Engineer: The target is a bacterial Cupin 2 conserved barrel domain-containing protein.

Target sequence: MVPAKYDKYVLTYPLASGGFGPELIYTGEKDYKSDFTIMFLRITKPVLMEEAAHSHVFDMYLYFLSFDPDNMGELGAYIEIGLGQEQEIHTITAPTSVYIPRGMVHCPLEFKIVDKPILFVHCTLAPKYYKSPAS

Starting minibinder: GELSQEELLEPLKRMLRRMSNRLMRMRRRNPGFDEDYDEDDEDDEDDTPEERRYKRLRRKFLKAARVLMRFSRMHRRGEDFTEEELLDGLR

Structure prediction before any mutation:
Amino acid sequence: MVPAKYDKYVLTYPLASGGFGPELIYTGEKDYKSDFTIMFLRITKPVLMEEAAHSHVFDMYLYFLSFDPDNMGELGAYIEIGLGQEQEIHTITAPTSVYIPRGMVHCPLEFKIVDKPILFVHCTLAPKYYKSPAS
Amino acid sequence: GELSQEELLEPLKRMLRRMSNRLMRMRRRNPGFDEDYDEDDEDDEDDTPEERRYKRLRRKFLKAARVLMRFSRMHRRGEDFTEEELLDGLR
Repeated sequence: MVPAKYDKYVLTYPLASGGFGPELIYTGEKDYKSDFTIMFLRITKPVLMEEAAHSHVFDMYLYFLSFDPDNMGELGAYIEIGLGQEQEIHTITAPTSVYIPRGMVHCPLEFKIVDKPILFVHCTLAPKYYKSPAS
Repeated sequence: GELSQEELLEPLKRMLRRMSNRLMRMRRRNPGFDEDYDEDDEDDEDDTPEERRYKRLRRKFLKAARVLMRFSRMHRRGEDFTEEELLDGLR
């Protein structure tokens, strides 16, 4: 049997348990030697995920997606995220993307009502995730 | 002109934002407050006056948040609603 030419580009990871429940983590520095790290978390109940405002030296994207295959256009949740030095609160009740450029202060992030499971995706344009305090 | 459905929802969003800010300030001043409260929880006899105020405001906030979820969903689905129906949902 000949090894497949592109095996190193196809990785399968086991589901892990994290502080917020089941998660999948693909770390750029370990997986593909890339400036890309992504986490997938299933959120099934209200939770304060991040209270303290902070910023990063890398760009980041957050996605709030339905885990309900029969209703991808709805979320079934009420979520708040604070953005900027002003701590402007933004409300999320439908599938939503949030772009957080480097240097932008963000959080708190809180899932206040979760009637349906949420797939929360945390994507960083960096080989790994870390945070710095806002102040 | 006539207010769009989005414009009808804007005051509710502002009210929820103000309530959310107040809840965050109260929680920051009192880190021991229970964060697992839902809108159906009853007051606990051991609660302090500040804790009772926090729980009552959070309960009102969560009920109003559900009104926003309902009417925002109606709007996304192209279902009509009136200002009166929105206000009645907040009672």

Analyst: All structures and binding effects here are predicted from computer models, not measured.

Engineer: The first round is K13E, at a position in binder helix 1 with no lasting target contact. Would you expect it to loosen the binder's hold?

Analyst: No, the predicted hold is about the same. E13 also makes no lasting contact, which probably explains why reversing the charge matters so little. The starting sequence remains the working design.

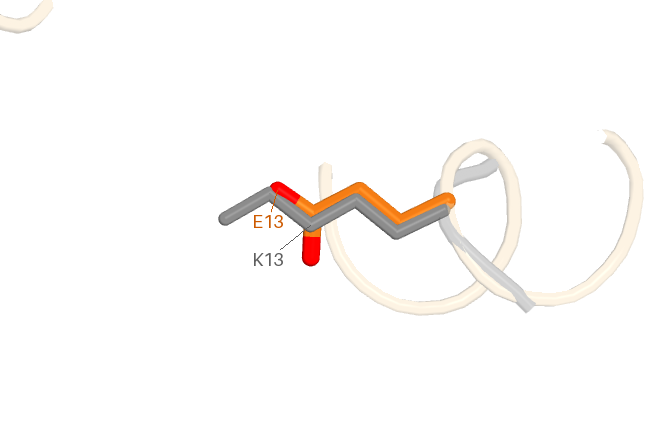
Binder edit K13E, with the old side chain gray and the new one orange; target residues, blue in these close-ups, are too distant to appear. Throughout, dashed lines are the polar contacts of just the one model drawn; the discussion ignores those that don't recur across predictions.

Engineer: Next is S20T/R73Y/R77Y. Binder S20 hydrogen-bonds to target E80 and K112. In helix 2, R73 rests against target E74, while R77 grazes target N71 and E74. Does this variant hold on as well?

Analyst: No, it is predicted to do far worse and is set aside. Its placement on the target is too uncertain to read contacts from. Removing positive charge near E74 could hurt, as could branching at position 20, but the edits can't be separated.

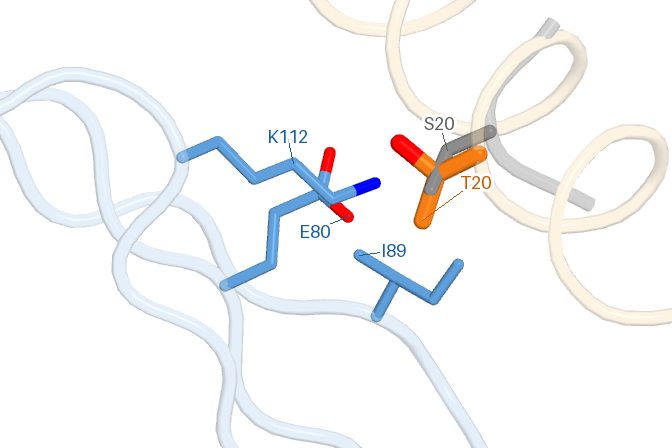
S20T, overlaid on the earlier design's pose, with target E80, I89 and K112.

Engineer: Binder A65, in helix 2, sits against target Y78. Does A65P improve binding?

Analyst: No, predicted binding worsens, so alanine stays. P65 still meets Y78, and binder L68 gains target Y78, T91 and T93, but binder F61 loses Y78 and L62 loses target I113. Proline lacks the backbone hydrogen that helices bond through, so it likely distorts this stretch.

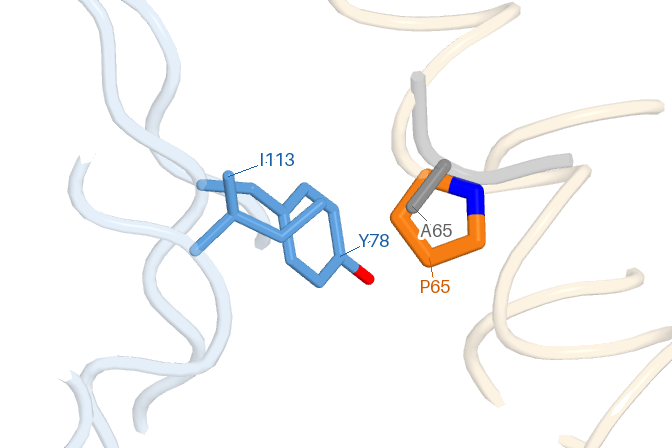
A65P with target Y78 and I113.

Engineer: R17Y/R27H/R66L replaces an arginine lying against target I89 and those forming salt bridges with target E110 and D115. R66 also touches target I113. Would skipping this variant mean missing a better binder?

Analyst: No, skip it; predicted binding declines sharply, and no reliable pose emerges. Histidine is mostly uncharged and leucine nonpolar, so losing the salt bridges is a plausible cause, though no single edit can be blamed.

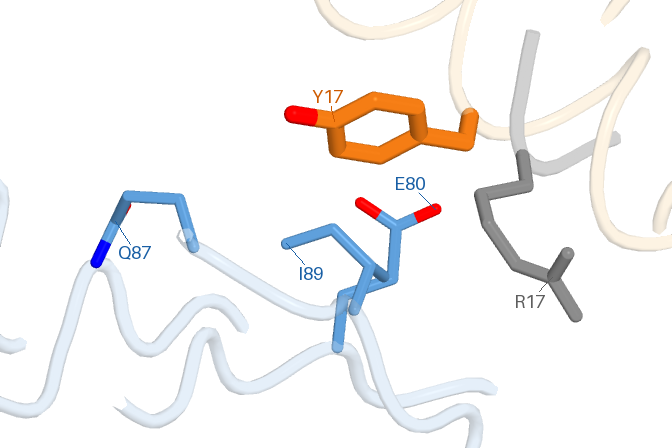
R17Y with target E80, Q87 and I89.

Engineer: Back to binder S20 and its hydrogen bonds to target E80 and K112. How does S20H change predicted affinity?

Analyst: It falls, so serine stays. H20 keeps those bonds and adds packing against target E80 and I89, but binder R27 loses its salt bridge to target E110. The larger ring may shift helix 1, costing more than the added contact repays.

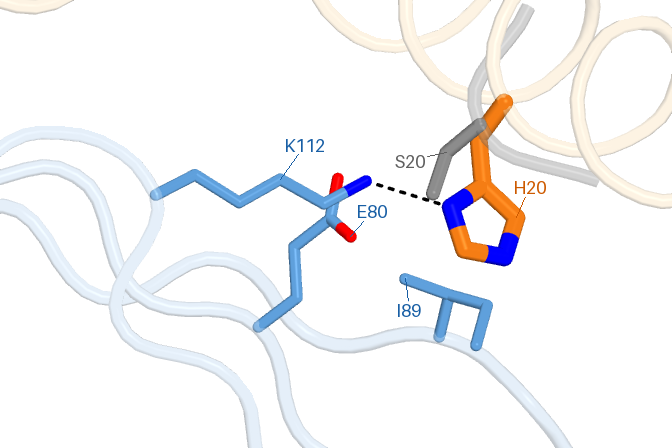
S20H with target E80, I89 and K112.

Engineer: Now R17H/R58F/R66Y. Binder R17 leans on target I89, R58 only brushes target E110, and R66 touches target I113 and pairs with D115. Would you expect a looser hold?

Analyst: Yes, it loosens in the prediction, and the edits aren't kept. H17 retains I89 and hydrogen-bonds to target T91, while F58 finds no stable partner. Y66 packs against I113 and D115 and hydrogen-bonds to the latter. That neutral bond may be a poor substitute for a salt bridge. Binder R27 also ends up near the similarly charged target K112.

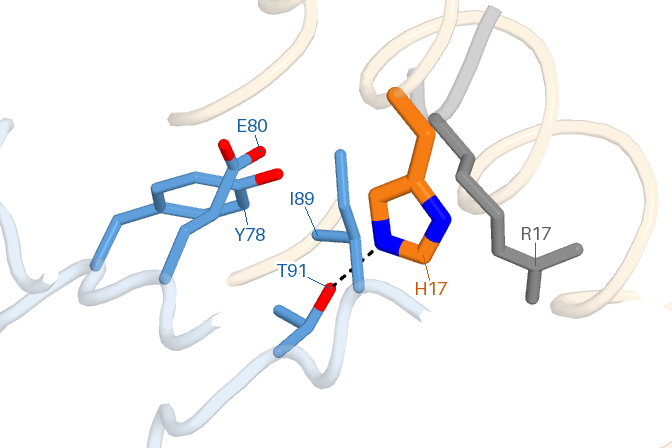
R17H with target Y78, E80, I89 and T91.

Engineer: L62M/S72I/R73E is all in helix 2, where L62 contacts target I113, S72 skims target T93 and R73 lies against target E74. Is the hold as good as before?

Analyst: No, the modelled hold is weaker, so the working design stands. M62 and I72 make much the same contacts as before. E73, however, puts negative charge beside target E74, and binder R76 loses its salt bridge there, bonding to the backbone of target G73 instead. Repulsion is the likeliest explanation, although R73E isn't isolated.

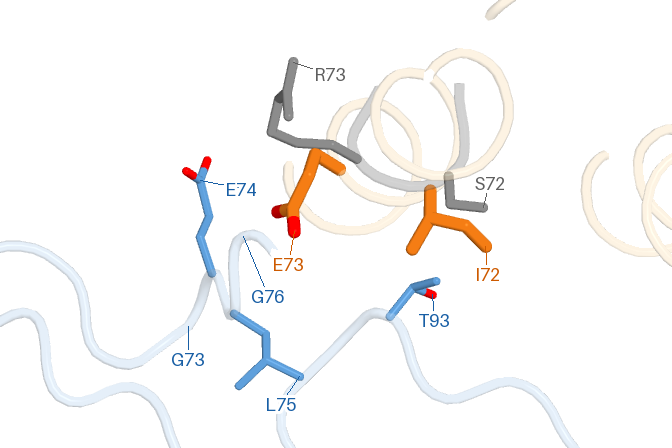
R73E and S72I with target G73, E74, L75, G76 and T93.

Engineer: Binder R76 forms that salt bridge with target E74 and packs against target A94. Does R76K improve binding?

Analyst: No, predicted binding is worse, and arginine stays. K76 keeps A94 but loses the salt bridge. Positive charge alone seems insufficient: arginine reaches farther, and its flat tip can donate hydrogen bonds in several directions.

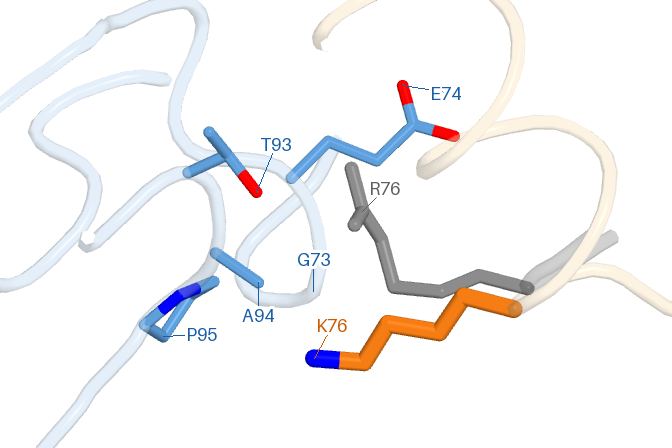
R76K with target G73, E74, T93, A94 and P95.

Engineer: Binder F61, in helix 2, packs against target Y78 and K112. I'm tempted to drop F61H from the panel. Would I miss a better binder?

Analyst: Yes, keep it; it is predicted to bind better and becomes the working design. H61 still rests on K112 and now hydrogen-bonds to it and to target E80. Binder L68 also settles against target Y78, T91 and T93. Histidine likely suits this spot because it keeps a flat ring while offering polar atoms to charged neighbors, which phenylalanine cannot do.

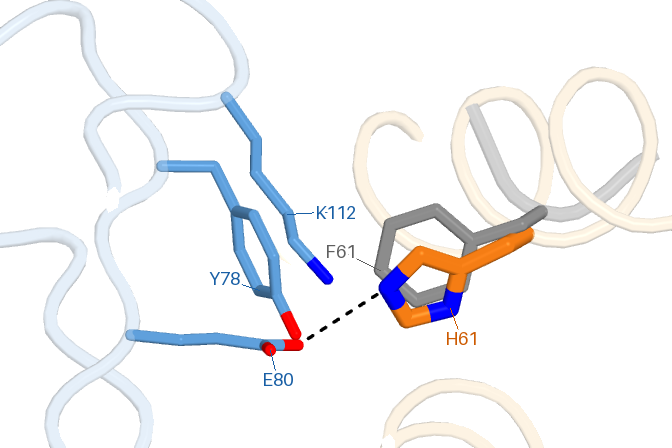
F61H with target Y78, E80 and K112.

Engineer: Next, E35D/A65V/R76S. Binder loop residue E35 sits near the similarly charged target E51, and A65 meets target Y78. R76 pairs with target E74, hydrogen-bonds to T93 and touches A94. What happens to predicted affinity?

Analyst: It falls steeply, so none of these carries forward. D35 has no persistent contact, V65 still meets Y78, and S76 bonds only to the backbone of target G73. In helix 1, L16 loses target Y78, S20 its bond to target K112, and M24 target P108. Serine probably can't replace arginine's reach, and valine's bulk may displace the helices, but their shares are unknown.

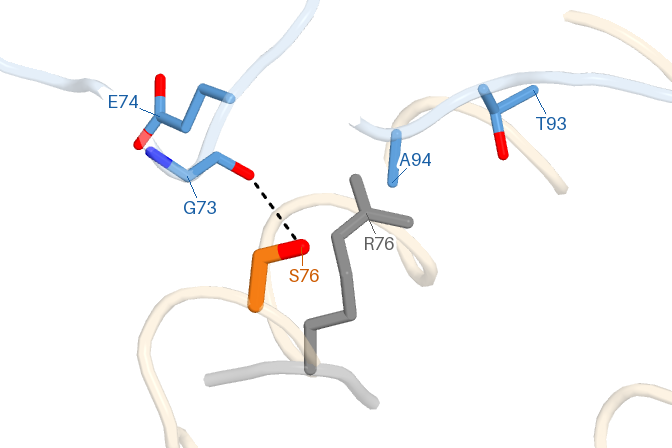
R76S with target G73, E74, T93 and A94.

Engineer: In the working design, E35 is near target E51, H61 bonds to target E80 and K112, and R73 touches target E74. Should E35L/H61R/R73K loosen the hold?

Analyst: Yes, the predicted hold is much looser, and the variant is discarded. L35 stays out of regular contact and K73 still touches E74. R61 forms a salt bridge with E80 but brings positive charge against K112, which loses its bond to binder S20. This mixed-charge site may prefer a neutral polar group, though the other edits could contribute.

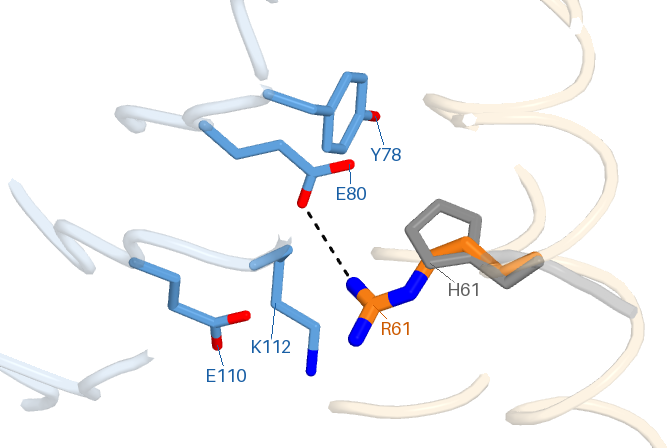
H61R with target Y78, E80, E110 and K112.

Engineer: Now R17Y/M24F/L62D. Binder R17 packs on target I89 and bonds to its backbone, M24 contacts target I89 and P108, and L62 lies against target K112 and I113. Does the variant hold on as well?

Analyst: No, it is predicted to hold less well and isn't adopted. Y17 rests against target E88 and I89 without the backbone bond, F24 keeps only P108, and D62 hardly reaches I113. Binder D34 also comes near the similarly charged target E110. A short acid is probably a poor partner for I113, but any of these changes could matter.

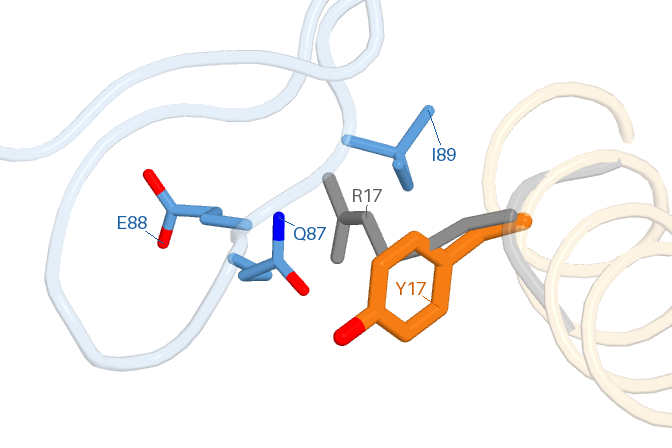
R17Y with target Q87, E88 and I89.

Engineer: Take binder L62 alone, with its packing against target K112 and I113. Does L62I improve binding?

Analyst: No, the prediction is roughly neutral, so leucine stays. I62 makes the same contacts, suggesting that a similarly sized hydrophobic side chain serves equally well despite different branching.

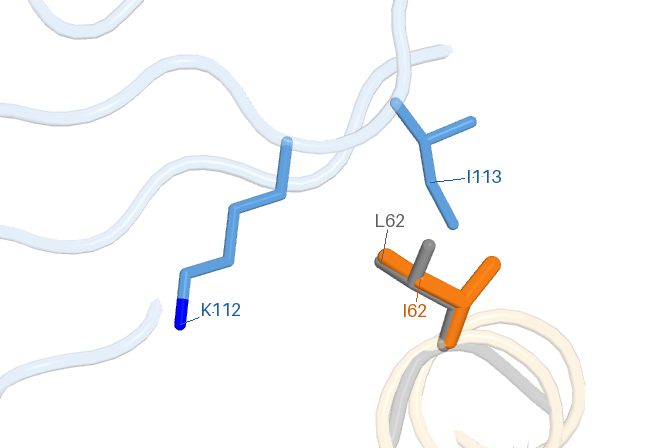
L62I with target K112 and I113.

Engineer: S20I replaces the binder serine that bonds to target E80 and K112. Would leaving it out mean missing a better binder?

Analyst: No, leave it out; predicted binding declines. I20 packs against target E80 and I89 but has no hydrogen-bonding group on its side chain. Binder L16, L68 and M69 lose target Y78, T91 and G76, respectively. Since histidine kept the bonds and also fared worse, this position appears to need small size, probably along with polarity.

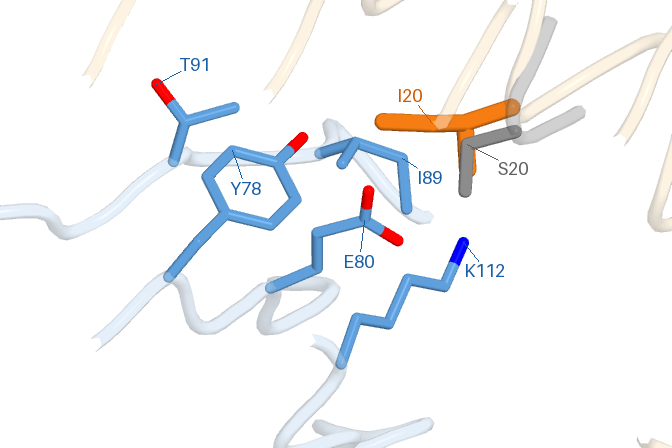
S20I with target Y78, E80, I89, T91 and K112.

Engineer: Then M15A/M24Q/D34E. Binder M15 in helix 1 and D34 in the loop have no regular target contact, while M24 packs against target I89 and P108. How does predicted affinity change?

Analyst: It rises, and this becomes the working design, with H61 retained. Q24 gives up I89, keeps P108 and hydrogen-bonds to target E110. Binder Y37 now packs against E110, and E35 no longer sits close to target E51. Glutamine plausibly offers methionine-like reach with a polar tip suited to E110. Still, A15 and E34 could help indirectly despite staying off the target, so the credit belongs to the set.

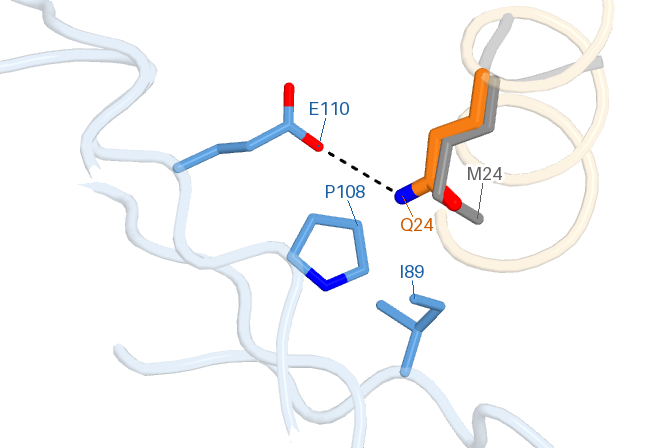
M24Q with target I89, P108 and E110.

Engineer: In this design, binder L62 only grazes target K112 and I113. Would you expect L62Q to loosen the hold?

Analyst: Yes, the computed hold loosens, so leucine remains. Q62 grazes the same residues, so local contacts don't explain the result. Farther off, binder Q24 loses target P108 and E110, and Y37 loses its packing on E110. Leucine may help position the binder, a job isoleucine could plausibly share.

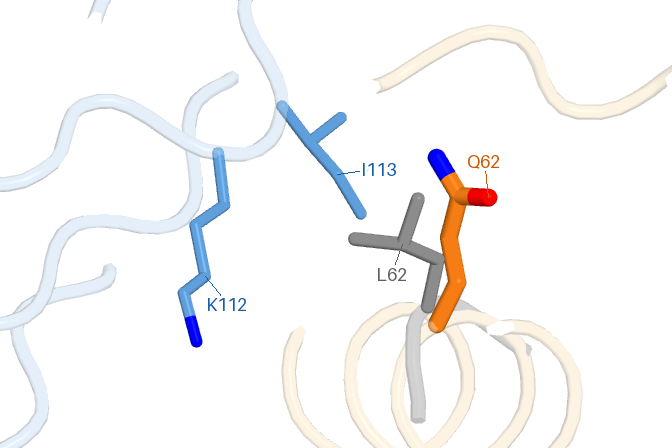
L62Q with target K112 and I113.

Engineer: Consider L16I/R28N/R76W. Binder L16 contacts target Y78, and R28 has no lasting partner. R76 pairs with target E74, touches A94 and bonds to both the side chain and backbone of T93. Does this variant hold on as well?

Analyst: No, the predicted hold is weaker, and it isn't kept. I16 retains Y78 and N28 stays clear, but W76 only brushes A94. Binder R77 picks up E74 and S72 bonds to T93, while Q24 loses target P108 and E110 and R27 loses its salt bridge to target E51. Losing arginine's polar network is a likely contributor, consistent with R76K.

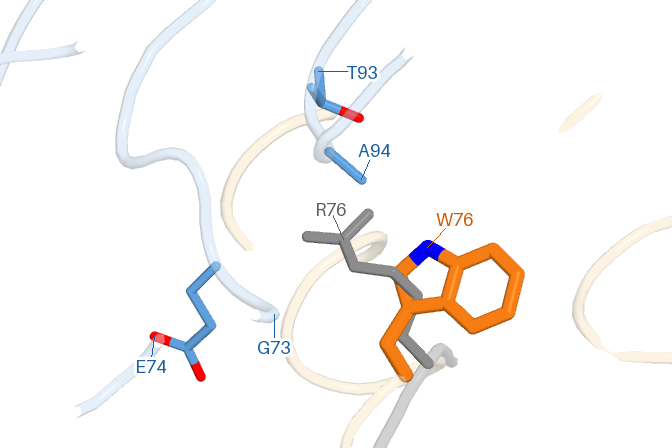
R76W with target G73, E74, T93 and A94.

Engineer: Which design comes out best overall?

Analyst: The one carrying M15A/M24Q/D34E/F61H. It is predicted to bind far better than the start, and its interface is modelled with confidence.

Final sequence: GELSQEELLEPLKRALRRMSNRLQRMRRRNPGFEEDYDEDDEDDEDDTPEERRYKRLRRKHLKAARVLMRFSRMHRRGEDFTEEELLDGLR

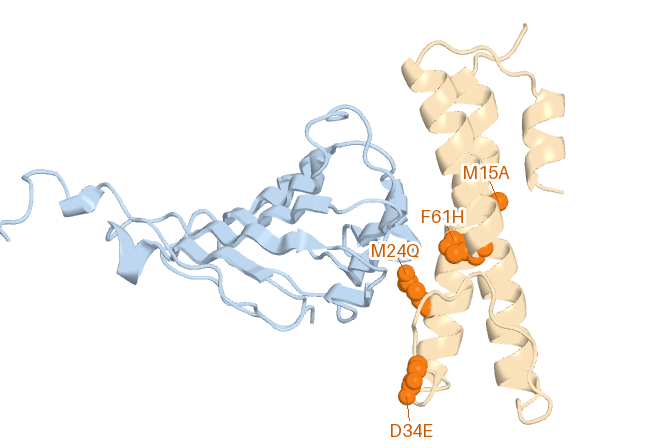
The final complex, with the target pale blue, the binder pale orange and side chains that differ from the start as orange spheres.

Engineer: What does this target want from a binder?

Analyst: The predictions favor a nonpolar center with well-matched polar groups around it. Binder L16, A65, L68 and M69 cover target Y78, and M69 extends to target I113. Beside them, target E80 and K112 favor a small serine at binder position 20 and histidine at 61. Leucine or isoleucine suits position 62.

At one edge, binder Q24 and Y37 hydrogen-bond to target E110, and R27 pairs with target E110 and E51. Elsewhere, binder R17 rests on target I89, R66 pairs with target D115, and R73 and R76 meet target E74. The case for arginine is clearest at 76, where even lysine falls short. Support for the other arginines and Q24 comes from contacts and combined edits.

The predictions argue against bulk at binder position 20, proline at 65 and glutamine at 62. More tentatively, they disfavor negative charge beside target E74, positive charge against target K112, and trading salt bridges for neutral contacts.